The binder covered a largely hydrophobic surface on a STAS domain-containing protein from Nonomuraea, formed by strands, helix ends and the loops between them.

Target sequence: MSDVQRVDHDTCTVLRLVGAFGSEAEPATRLQEVMNLLPTPACVVLDVTEMTNWDETTVDALIGAGKQAWSEAGWLVVAAAPPGLAERFHAAALPFVLYDTTDDAVAAFGSQR

Starting binder, a 63-residue minibinder: MRLSRRERRRLKRIYPRLREALWEAWQQVPEEKYEEAHKVFKEVFKLMMKMRNFIREQEALEQ

The binder's first helix lay against target W70, W75, L94 and P95, while its second ran from target H90 across V97 and Y99 to F109. All structures and outcomes described here were computed, and none was measured. Each variant was made from, and compared with, the best design so far, called the incumbent.

## Variant 1

Swapping L to A at position 11, Y to R at 34, H to N at 38 and R to K at 56 was predicted to be harmless but no improvement. Binder R34 added hydrogen bonds to the backbone of target H90 and A92, and N38 preserved the bond to target L98. However, binder K42 lost its bond to L98, and position 56 its bond to target D10. Position 11 had no stable contact either way. The starting design remained the incumbent.

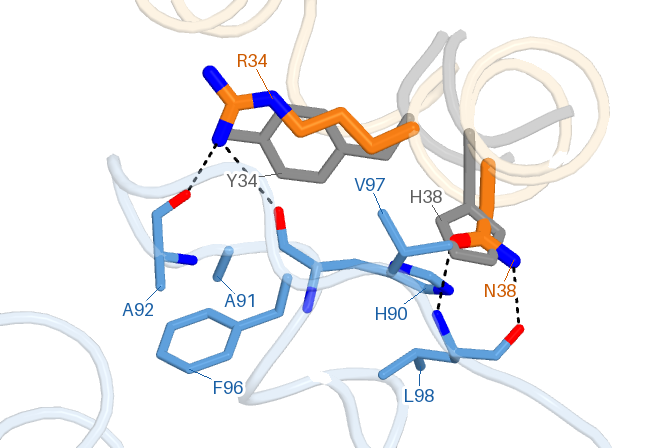
Binder swaps H to N at 38 and Y to R at 34 near target H90, A92 and L98, with old side chains gray, new ones orange and target residues blue. Each close-up shows one of several predicted models, with close polar atoms joined by dashes; the discussion ignores those that don't recur across predictions.

## Variant 2

Changing L to F at position 22 and M to L at 48 was strongly favored by the calculation. Both positions still lay against target W75, but binder F22 also reached target P95 and V97. Its broad ring plausibly filled this hydrophobic patch better than leucine, although neither swap was tested alone. Both were carried forward.

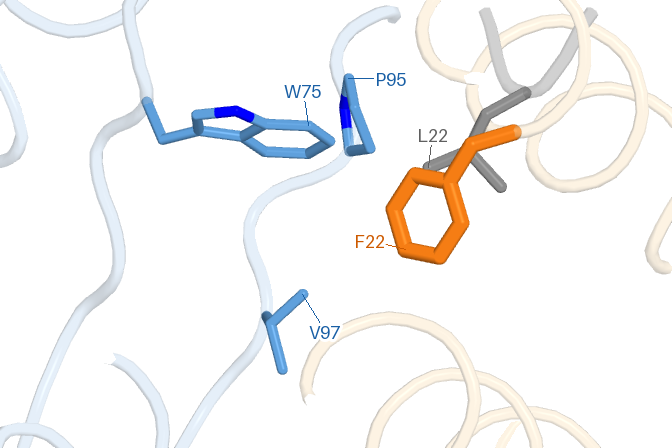
L to F at binder position 22, beside target W75, P95 and V97.

## Variant 3

With K to H at position 42 and K to E at 46, the binder was much less likely to bind, by the model. Binder H42 still touched target V97 and Y99, while position 46 exchanged packing against target A108 for a hydrogen bond to Y99. The first helix lost contacts with target A93, F96 and V97, perhaps reflecting a shift in seating. The incumbent stood.

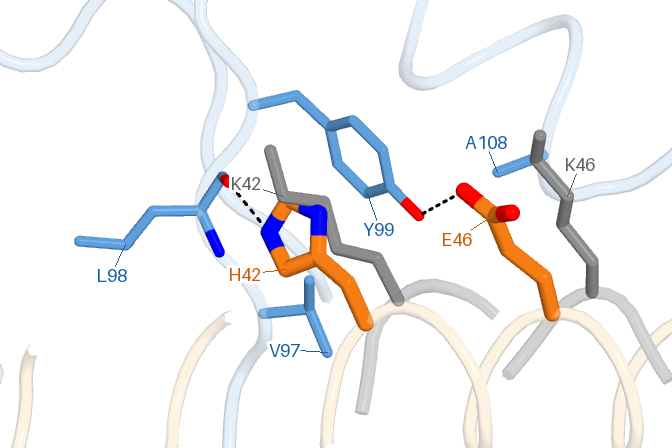
K to H at binder position 42 and K to E at 46, near target V97, Y99 and A108.

## Variant 4

The combination of F to L at position 22, H to V at 38, R to V at 52 and N to Y at 53 was predicted to impair binding severely. The model could not place this binder with confidence, so its contacts were unknown. The swaps removed the ring at 22 and polar residues that had bonded to the backbone of target L98, T11 and F109, any of which might have mattered. None was kept.

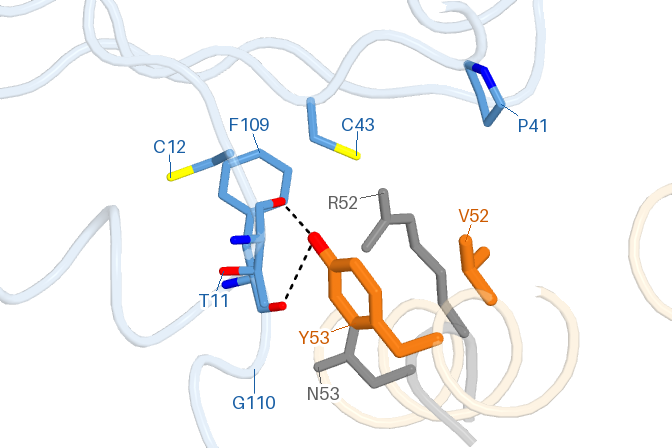
N to Y at binder position 53 and R to V at 52, with target T11, C43 and F109.

## Variant 5

Replacing E with I at position 20 and F with I at 45 was predicted to be very harmful. Binder E20 had only grazed target W70, and I20 made no lasting contact. Binder F45 had spanned target W75, V77, V97, A108 and F109, whereas I45 reached only W75 and V97. An underfilled hydrophobic pocket was the likelier explanation, and the pair was discarded.

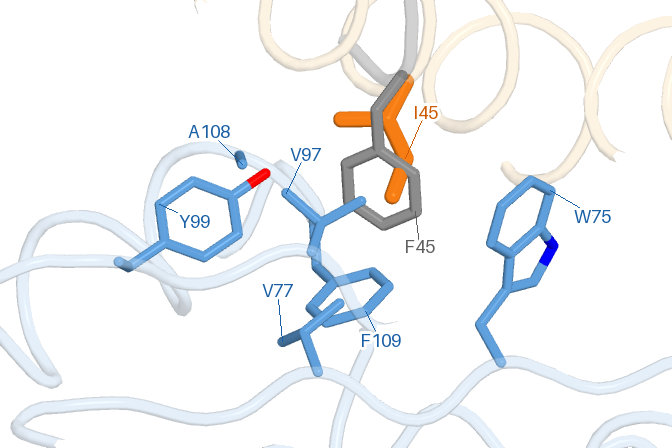
F to I at binder position 45, among target W75, V77, V97, A108 and F109.

## Variant 6

Swapping F to W at position 45 and L to Y at 48 was strongly disfavored by the calculation, and no reliable binding arrangement emerged. Both original residues had rested against target W75. The larger rings may have crowded that area, which together with variant 5 suggested a pocket of about phenylalanine's size. The incumbent was retained.

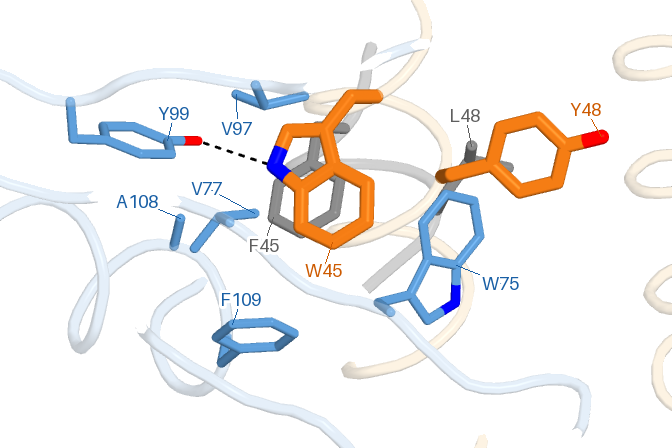
F to W at binder position 45 and L to Y at 48, with target W75, V77 and F109.

## Variant 7

Changing W to L at position 23 and Y to R at 34 was predicted to improve binding. Binder L23 kept target W70 and L94 but gave up P95 and a bond to A93. Binder R34 added hydrogen bonds to the backbone of target H90, A91 and A92, as suits arginine facing exposed carbonyls at a helix end, and binder W26 gained contacts with H90 and A92. Because R34 had also appeared in the neutral variant 1, any benefit from it may have depended on the accompanying residues. This became the incumbent.

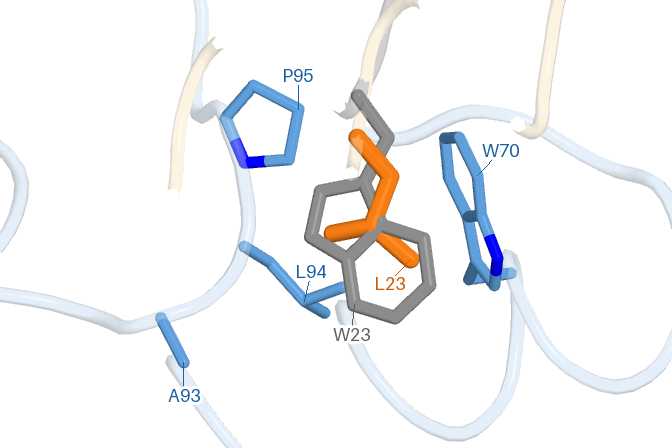
W to L at binder position 23, beside target W70, A93, L94 and P95.

## Variant 8

F to L at position 22, with K to E at 42, was predicted to be harmful. Binder L22 no longer held target W75 or P95, and binder Y15 and R19 also lost W75. Binder E42 kept target V97 and the bond to L98 but lost Y99. Either the missing ring or the shorter, oppositely charged side chain could have been responsible. Neither swap was kept.

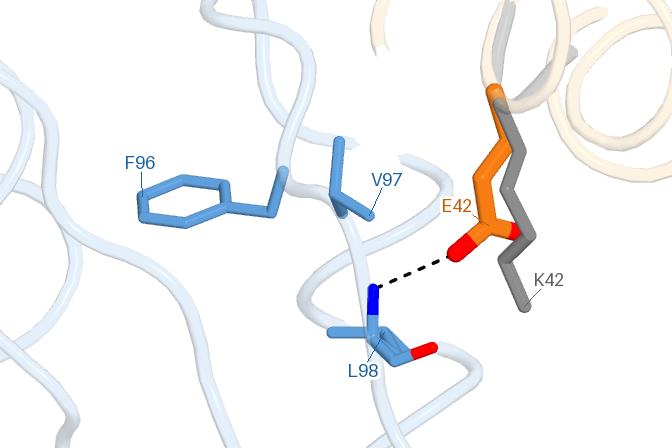
K to E at binder position 42 near target F96, V97 and L98, with the old binder laid onto the new pose.

## Variant 9

Swapping S to N at position 4, M to I at 49, K to A at 50 and M to L at 51 was predicted to be helpful. Binder I49 kept target W75 and F109 while releasing A108. Unlike the lysine, binder A50 packed against target S111 and R113, and binder N53 gained a bond to the S111 backbone. Removing a long, positive side chain may have let the target's arginine-bearing tail approach. Positions 4 and 51 stayed off the interface. All these swaps entered the incumbent.

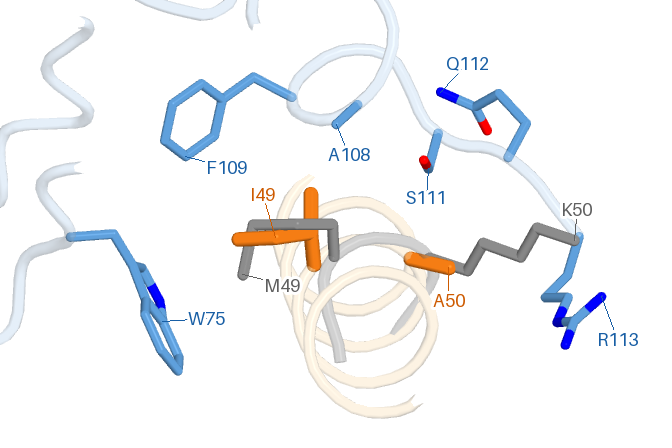
M to I at binder position 49 and K to A at 50, near target W75, F109, S111 and R113.

## Variant 10

With F to H at position 22 and L to E at 47, binding was about equally likely, by the model. Binder H22 covered target W75 and P95 as phenylalanine had, suggesting that a flat ring mattered more than hydrophobicity alone. Position 47 had no regular partner in either form. The incumbent was unchanged.

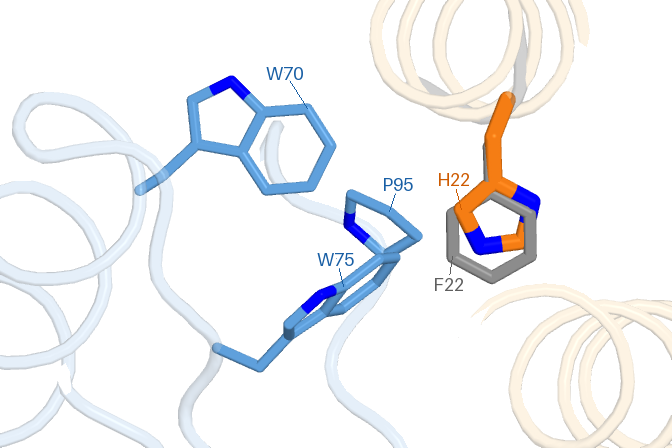
F to H at binder position 22, beside target W70, W75 and P95.

## Variant 11

Changing E to L at position 31 and L to Y at 47 was neither favored nor disfavored by the calculation. Binder L31 sat more firmly against target A91 and Y47 brushed target R113, while binder A50 lost target S111. These peripheral changes apparently counted for little, and the swaps were not adopted.

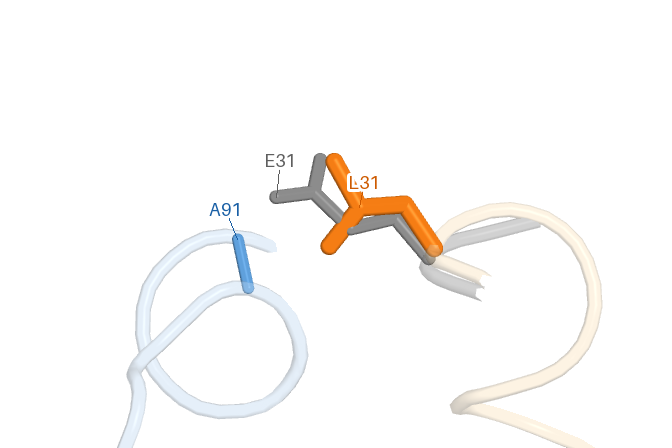
E to L at binder position 31, beside target A91.

## Variant 12

The set of R to Q at position 34, L to I at 47, I to L at 49 and N to D at 53 was predicted to impair binding. Binder Q34 touched target H90 and A91 without arginine's backbone bonds, L49 traded target W75 for Q112, and I47 stayed clear of the target. Binder D53 lost the bonds to target F109 and S111, consistent with aspartate's inability to donate to carbonyls. With losses at several sites, no single cause could be assigned. The incumbent stood.

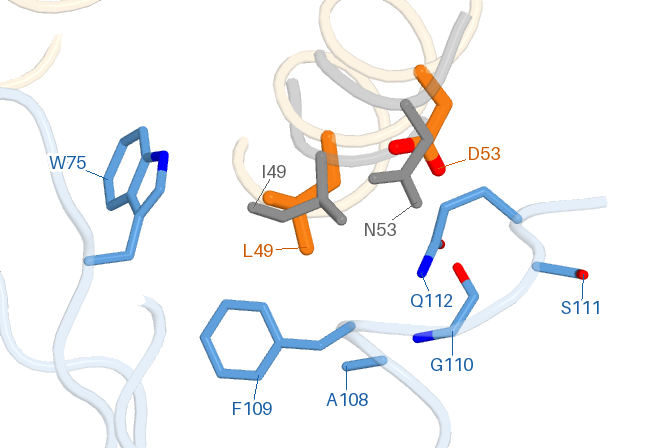
I to L at binder position 49 and N to D at 53, near target W75, F109, S111 and Q112.

## Variant 13

Swapping E to M at position 31 and R to S at 34 made binding far less likely, by the model. Binder M31 met target H90, but S34, probably too short, lost the contacts with H90 and A92. Binder W26 also moved from target H90, A92 and L94 toward F96 and V97, suggesting that arginine had helped hold this end in place. The variant was set aside.

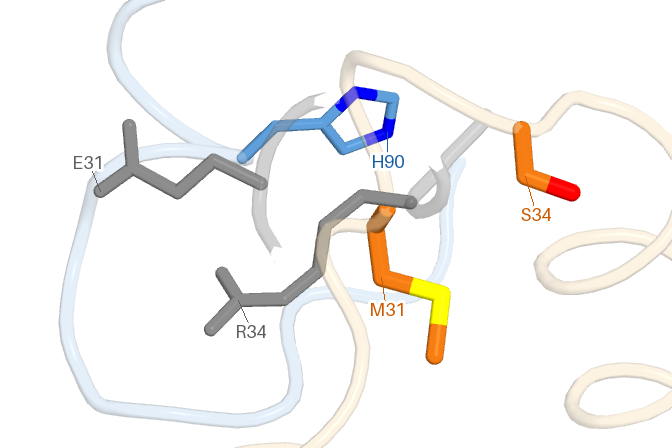
R to S at binder position 34 and E to M at 31 near target H90, with the old binder laid onto the new pose.

## Variant 14

R to M at position 19, together with Q to F at 27, was predicted to be very harmful. Binder M19 packed against target A73, G74 and W75 but could not replace arginine's hydrogen bonds to the W70 and G74 backbone. Binder F27 pressed on target A93, and nearby binder W26 lost its bond to target A92. Lost bonding or added bulk could explain the decline, and both swaps were dropped.

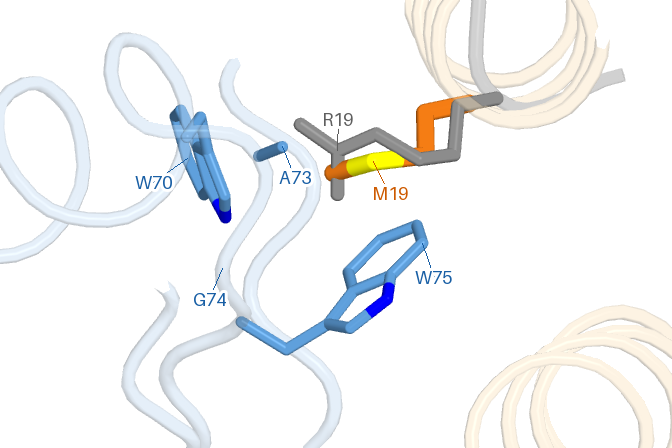
R to M at binder position 19, near target W70, A73, G74 and W75.

## Variant 15

The calculation strongly disfavored R to W at position 34, E to P at 35, H to N at 38 and A to K at 50. Binder W34 packed against target A86, H90 and L98 but formed no backbone bonds. Binder P35 lost target H90 and may have distorted the helix, while K50 lost target S111 and R113. Binder N38 kept its bond to L98 and, having been tolerated in variant 1, was the least likely cause. The incumbent was retained.

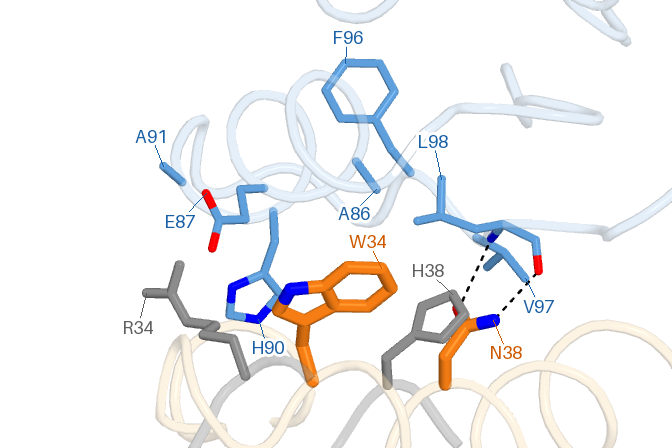
R to W at binder position 34 and H to N at 38, near target A86, H90 and L98.

## Variant 16

Changing R to K at position 19 and E to Q at 31 was predicted to be harmless, though without benefit. Binder K19 lost the bond to target W70 but kept that to G74, and still packed against W70 and W75. Binder Q31 added a bond to the backbone of target A91. Set beside variant 14, this suggested that position 19 suited a long hydrogen-bond donor. The swaps were not carried forward.

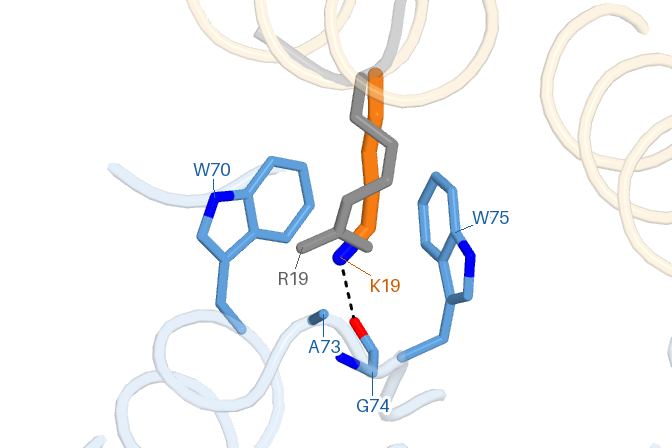
R to K at binder position 19, near target W70, G74 and W75.

## What the predictions favored

The best design overall was variant 9, which accumulated the swaps of variants 2, 7 and 9. It had a confidently modelled interface and was predicted to be far more likely to bind than the starting design.

Final binder: MRLNRRERRRLKRIYPRLREAFLEAWQQVPEEKREEAHKVFKEVFKLLIALRNFIREQEALEQ

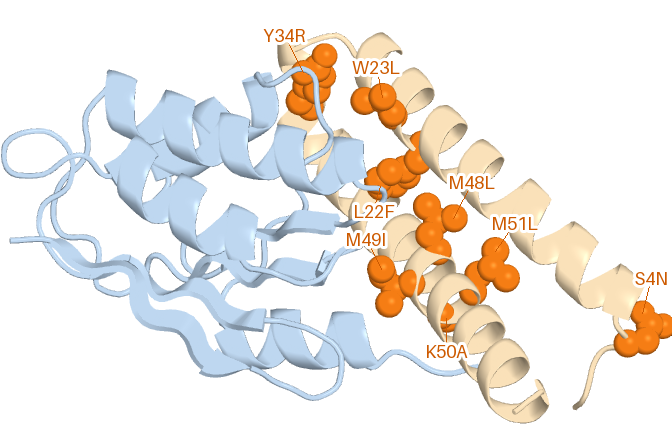
The final complex, with the target pale blue, the binder pale orange and side chains that differ from the start as orange spheres.

Although grouped swaps left individual contributions uncertain, the predictions favored a closely fitted hydrophobic center. On the binder, this meant F45 in the pocket lined by target W75, V77, V97 and F109, a flat ring (F or H) at 22 over target W75 and P95, and aliphatic residues at 23, 48 and 49. Binder W26, never varied, covered target H90, L94 and P95.

Around that center, the model preferred binder side chains that could bond to exposed target backbone: R or K at 19 for G74, R at 34 for H90 and A92, H or N at 38 for L98, and N at 53 for F109 and S111. It also favored designs with K at 42 and a small residue at 50, and tolerated several residues at 31 and 47. The changes to avoid, on these predictions, were shrinking or enlarging F45, returning to leucine at 22, replacing K42, placing proline at 35, and removing the hydrogen-bond donors at 19, 34 and 53.